User: Which surface of the DUF721 domain-containing protein from an Actinomycetes bacterium does this minibinder cover?

Target: MGRDGLPPADARPSSRTSARTDRAEPVGSVLGELVRTRPWSEGMALGRLGRAWIEVVGERLAAECQPVRIQGSLLIVRASSAAWAAQVRFLAAEVARNANRLLRKEAIETVKVVVEVPR

Starting binder: SEEEFEKLKEKLKKFLLKQLQEKAKGNPKAMKKGRKLLKKTYKQMENAEDIEELVNFAGGFAYDLEEIVKENQ

Here is the predicted structure of the unmutated complex.
């Protein structure tokens, strides 16, 4: 056992029987569709914001919060404390404008802030 | 189902590794930074609660890897 893909007349996942591929999901086909999806593009945009976060919120806030998710037009930010969360919320319109400038499109309309539990 | 979710997670992890190997090929600095990024991304994916989060993390990895390669050419 332990070899993969081999044979007994059992459940070997062998390439020679790939004409009978009804058990296996084609990796390329599934992944090809995923990279065209909204969640993938949202992830790339989040990566963009994260890499340039100082440009979005300034050096002071960037030390105390991070962007954690883009969901539709919503940017979710996690702050290290309630005080820092309040600061981000106070500046939410500026954060959205700066994020959209960086993304070069009107992607973000709303900023939601959650507070991280101390580690 | 939970089994389908875990299977997708593993397939996506393998895909990200292949992307790293292909895009950072011949570039030791990018490979080193990319492996560090991949390790971080795998941890995020282990905590993902749904497919959307998995795909979010993978997209973020793809973006960051492209930037790492550009920065170290």
């Amino acid at each position: 056992m332990g070899r993969d893909g081999l044979p007994p007349a059992d459940a070997r996942p062998s390439s020679r029987t790939s004409a009978r591929t009804d058990r296996a999901e084609p990796v390329g086909s599934v992944l090809g569709e995923l990279v065209r999806t909204r969640p993938w593009s949202e992830g790339m945009a989040l990566g963009r914001l994260g890499r340039a976060w100082i440009e979005v919120v300034g050096e002071r806030l960037a030390a105390e919060c991070q962007p954690v998710r883009i969901q539709g037009s919503l940017l979710i930010v996690r702050a290290s404390s309630a005080a820092w969360a309040a600061q981000v919320r106070f500046l939410a319109a500026e954060v959205a404008r700066n994020a959209n400038r960086l993304l070069r499109k009107e992607a973000i309309e709303t900023v939601k802030v959650v507070v991280e539990v101390p580690r | 189902s939970e089994e389908e979710f875990e299977k997708l997670k593993e397939k996506l992890k393998k895909f990200l590794l292949k992307q790293l190997q292909e895009k950072a090929k011949g570039n030791p600095k990018a490979m080193k930074k990319g492996r560090k990024l991949l390790k971080k991304t795998y941890k995020q994916m282990e905590n993902a609660e749904d497919i959307e989060e998995l795909v979010n993390f993978a997209g973020g990895f793809a973006y960051d890897l492209e930037e790492i390669v550009k920065e170290n050419q």

Advisor: It covers a mostly helical surface, where hydrophobic L31, L34, P39, W40 and M44 are accompanied by charged R38, R48, R51 and R69. The binder's third helix makes most of the contacts, with help from its first. All structures and binding effects here are computed, and none is measured.

User: With the starting design as the template, what does L12R+E53Q do?

Advisor: Binder L12 grazes target L31, and E53 forms a salt bridge with target R69. The pair is predicted to impair binding greatly, leaving no reliable pose. A charge near hydrophobic surface or the lost bridge could be responsible.

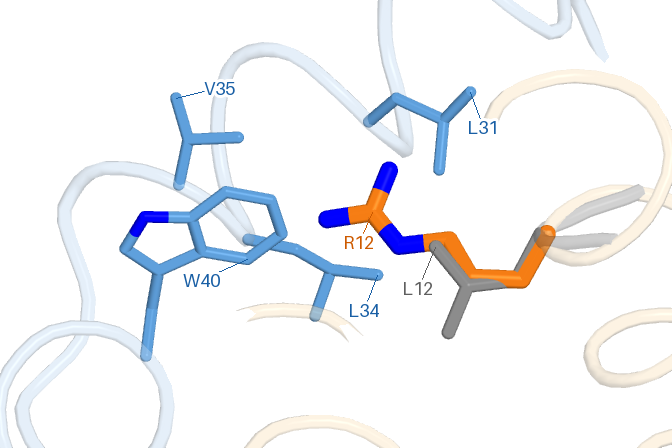
L12R, overlaid on the template's pose near target L31, L34, V35 and W40, with the old side chain gray, the new one orange and target residues blue. Each close-up shows one of several predicted models, with close polar atoms joined by dashes; the description keeps to bonds found in a majority of the models.

User: How about F15Y+E67D?

Advisor: In the first helix, F15 rests on target L31; in the third, E67 lies against target R51. This candidate is a far poorer predicted binder, with no dependable placement. The hydroxyl may suit its nonpolar surroundings badly, or aspartate may be too short.

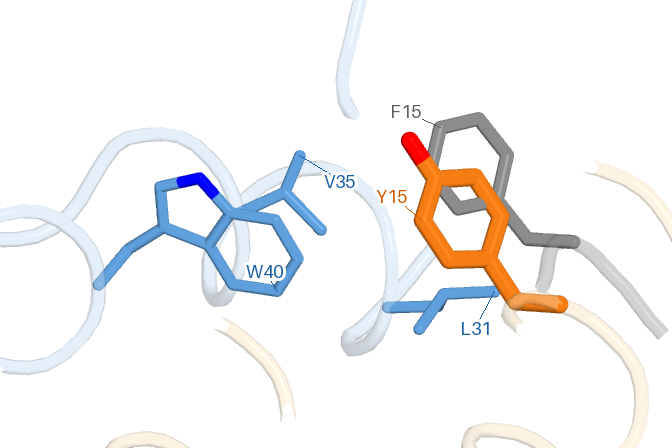
F15Y beside target L31, V35 and W40.

User: And E66L+E67D?

Advisor: Binder E66 only brushes target M44, while E67 has that contact with R51. Together the mutations are expected to reduce affinity sharply, and the pose becomes uncertain. Both candidates containing E67D fare badly, which casts suspicion on it without isolating it.

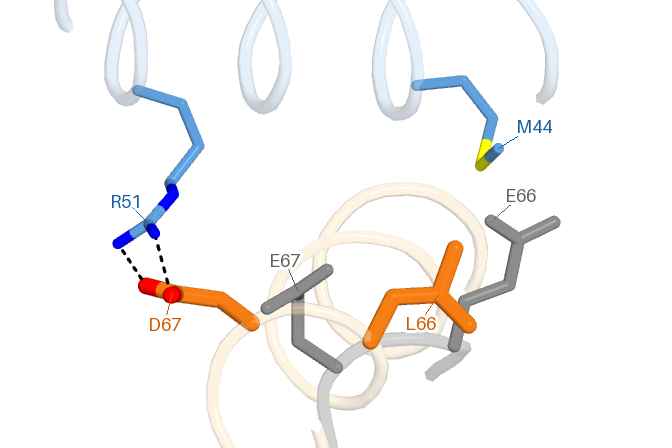
E66L+E67D with target M44 and R51.

User: What happens with E52P+Y63L?

Advisor: Binder E52 forms salt bridges with target R38 and R69 and touches P39. Y63 lies across target M44, G47 and R48, hydrogen bonding to R48. The combination is predicted to destabilize the complex severely, and no clear pose emerges. Proline removes the charge and leucine the ring, so either could matter.

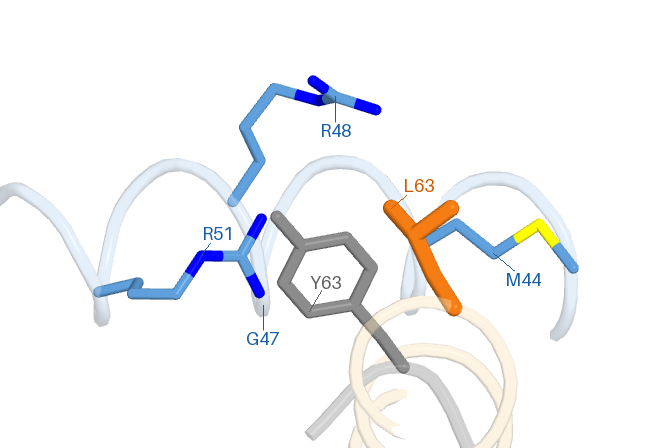
Y63L near target M44, G47, R48 and R51.

User: What about V55F?

Advisor: This third-helix valine nestles among target L34, P39 and W40. The candidate is predicted to bind much more weakly and cannot be placed reliably. Phenylalanine keeps the hydrophobic character but is probably too bulky for the space.

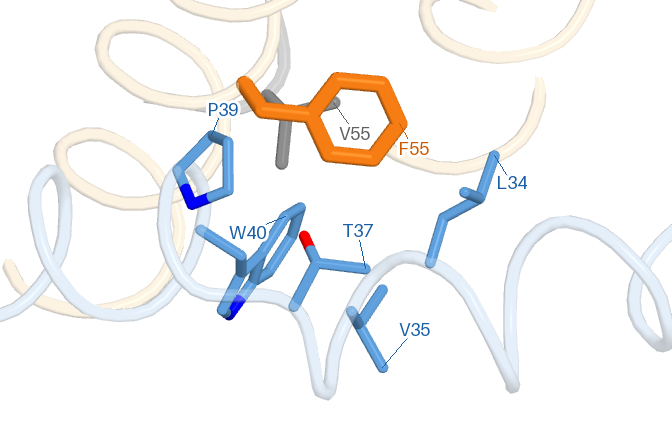
V55F among target L34, V35, T37, P39 and W40.

User: How does D64L fare?

Advisor: Binder D64 makes a salt bridge with target R51. Replacing it is predicted to impair binding. The pose shifts, and leucine settles against target G47 and R51, but that packing apparently does not repay the lost charge pairing.

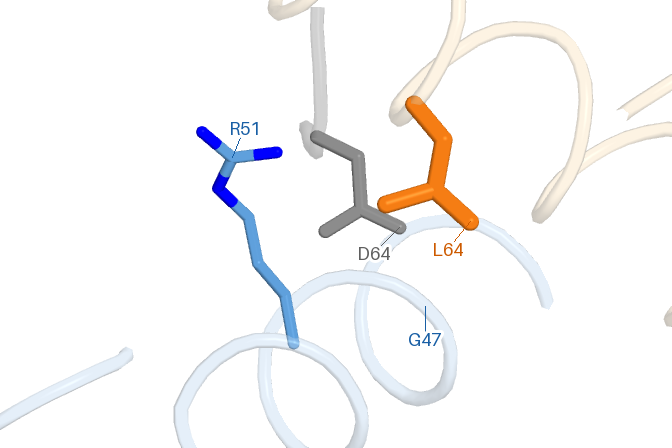
D64L next to target G47 and R51.

User: And Y63L alone?

Advisor: This isolates the tyrosine that spans target M44, G47 and R48. The result is a much poorer predicted binder without a trustworthy pose, so Y63L does large damage even without E52P. Leucine probably cannot cover the same broad surface, and its side chain offers no hydrogen bond.

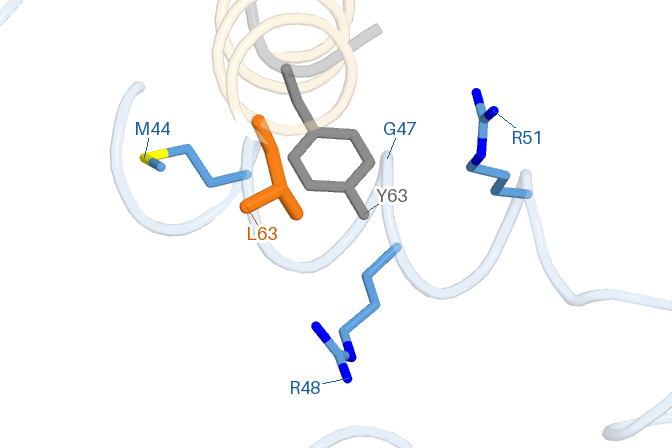
Y63L alone, with target M44, G47, R48 and R51.

User: What does L12M do?

Advisor: The first-helix leucine makes only glancing contact with target L31. Methionine is expected to reduce affinity greatly, with no convincing pose. So faint a contact does not explain this; leucine's branched shape may help hold the binder's helices together.

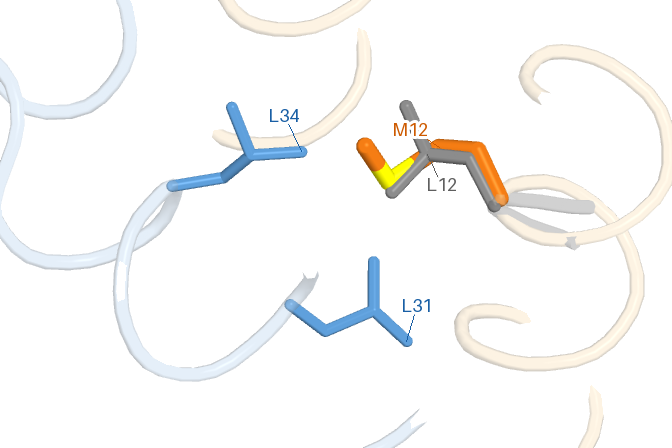
L12M, overlaid on the template's pose near target L31 and L34.

User: How about K11A+V55Y?

Advisor: Binder K11 skims target L31, and V55 sits against L34, P39 and W40. The pair is predicted to destabilize the complex greatly, leaving its arrangement unresolved. As with V55F, an aromatic ring may crowd this site, though K11A could contribute.

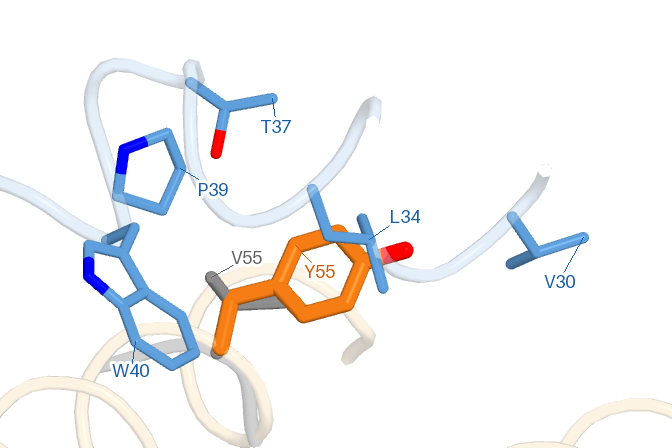
V55Y, overlaid on the template's pose among target V30, L34, T37, P39 and W40.

User: What about D50A?

Advisor: D50 lies in a binder loop, just within reach of target R69. The candidate is predicted to bind more weakly. Alanine makes no lasting target contact, and binder E52 loses its salt bridge with target R38. The aspartate may help position the start of the third helix.

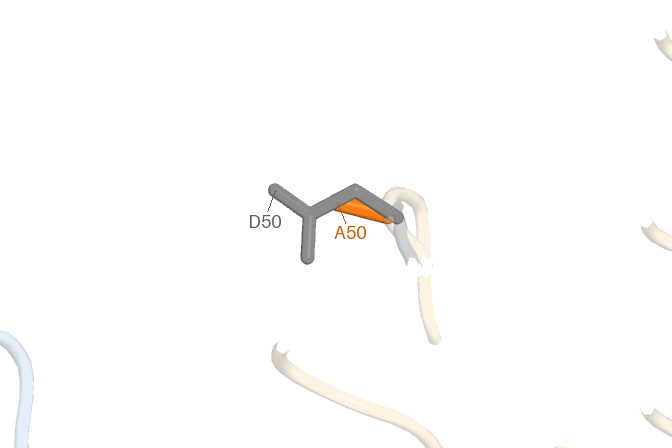
D50A, with the template overlaid on the new pose and no target residue close enough to draw.

User: And A58E?

Advisor: This third-helix alanine sits against target W40. Glutamate is predicted to impair binding severely, and no reliable pose remains. A longer, charged side chain probably fits poorly against the tryptophan ring.

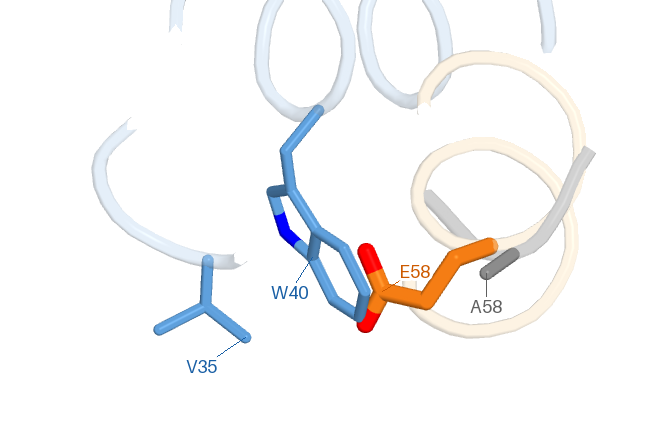
A58E, overlaid on the template's pose beside target V35 and W40.

User: What happens with L20M?

Advisor: L20, in the first helix, has no persistent contact with the target. Predicted binding is essentially unchanged. Methionine also stays clear of the target, which likely explains the indifference. The starting design remains the template.

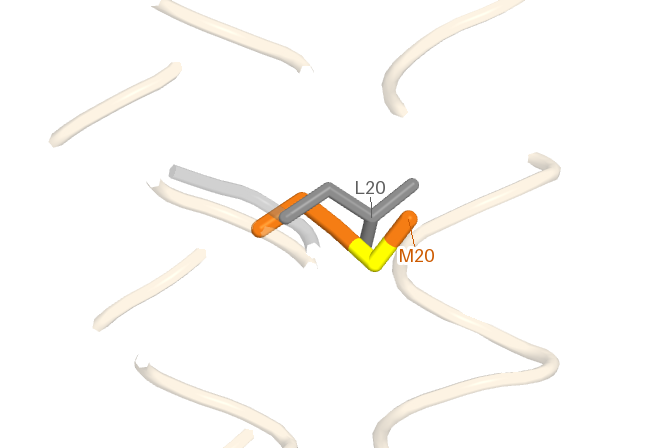
L20M, with no target residue near enough to show.

User: How does N56Q fare?

Advisor: In the third helix, N56 hydrogen bonds to the backbone of target P39. The mutation is predicted to improve binding. Glutamine instead hydrogen bonds to target E42 and the backbone of I70, and packs against E42, G43 and L46. Its extra methylene probably brings these partners within reach. N56Q joins the template.

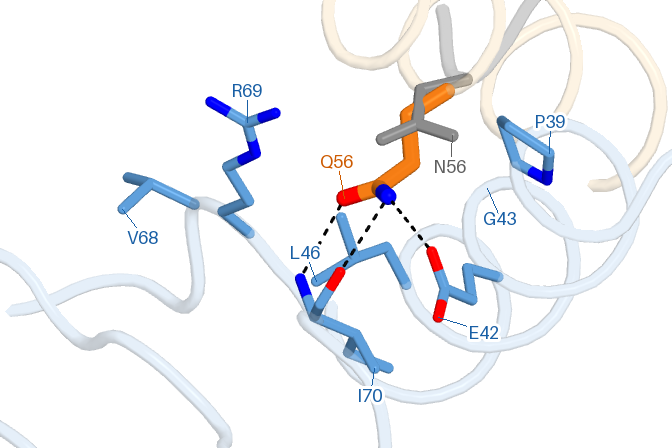
N56Q with target P39, E42, G43, L46 and I70.

User: What does G60V do on that template?

Advisor: Binder G60 makes a backbone-to-backbone hydrogen bond with target G43. Valine is expected to enhance affinity. The bond persists, and the new side chain rests on target G43 and L46, probably filling space that glycine leaves empty. G60V is carried forward too.

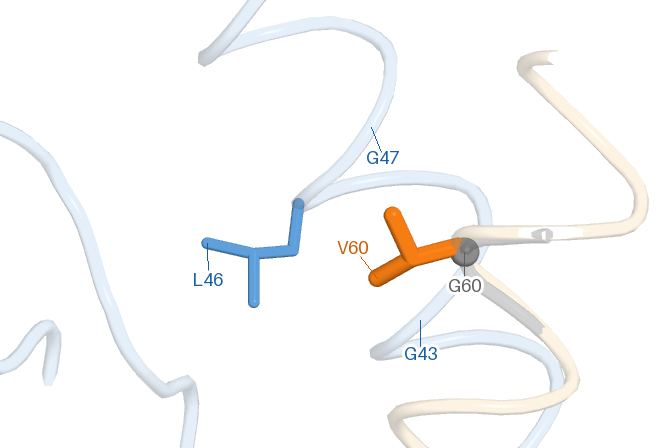
G60V near target G43, L46 and G47, with the template overlaid on the new pose.

User: And L8F+K11M?

Advisor: Both lie in the first helix, where L8 lightly touches target L31 and L34, and K11 brushes L31. This candidate is a better predicted binder. The pose shifts, with F8 packing against target L34 and M11 against V27. Fuller hydrophobic contact is a plausible reason, though neither mutation can be credited separately. Both enter the template.

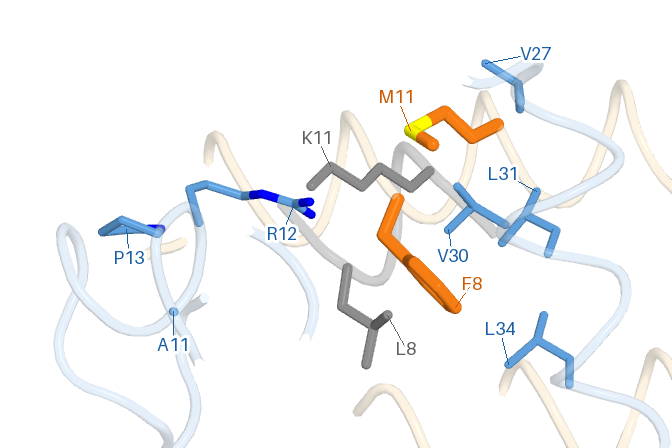
L8F+K11M with target V27, V30, L31 and L34.

User: What about G59E?

Advisor: This third-helix glycine passes close to target W40, G43 and M44, hardly touching them. Glutamate is predicted to destabilize the complex greatly, with no credible pose. There may be little room for a side chain here, especially a charged one. The template stays as it is.

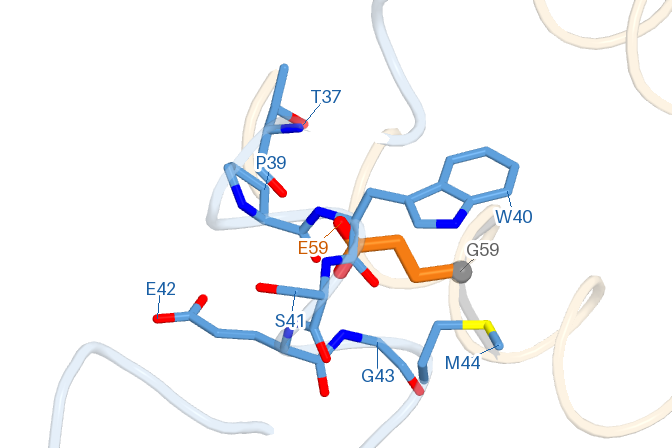
G59E, overlaid on the template's pose near target W40, E42, G43 and M44.

User: Which design is best overall?

Advisor: The template carrying L8F+K11M+N56Q+G60V. It is predicted to bind far more tightly than the starting design, and its interface is modelled with confidence.

Final binder: SEEEFEKFKEMLKKFLLKQLQEKAKGNPKAMKKGRKLLKKTYKQMENAEDIEELVQFAGVFAYDLEEIVKENQ

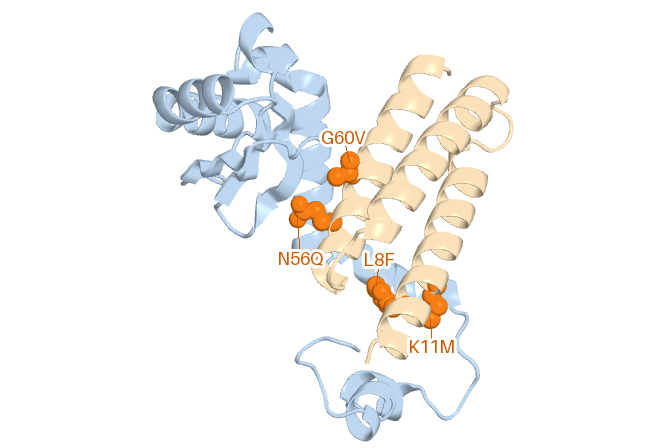
The whole final complex, with the target pale blue, the binder pale orange and the side chains that differ from the start as orange spheres.

User: So what does this target want from a binder?

Advisor: The predictions favor closely fitted hydrophobic side chains. Binder F8 and M11, taken together, and F15 cover target V27, L31 and L34, with leucine preferred at 12. Around target W40, they favor compact residues: V55, A58 and G59, alongside A62, which is never varied. Near target L46, glutamine suits binder position 56, where it reaches E42 and the I70 backbone, and valine suits 60. Tyrosine is favored at 63, where in the final design it packs across target M44, G47, R48 and R51 without its original hydrogen bond.

Acidic binder residues meet the target's arginines: D50 and E53 pair with R69, E52 with R38, and D64 and E71 with R51, which E67 also touches. Of these, only D50 and D64 are changed singly, and the predictions favor keeping both. They argue against aromatic rings at 55, glutamate at 58 or 59, leucine at 63 or 64, and methionine at 12.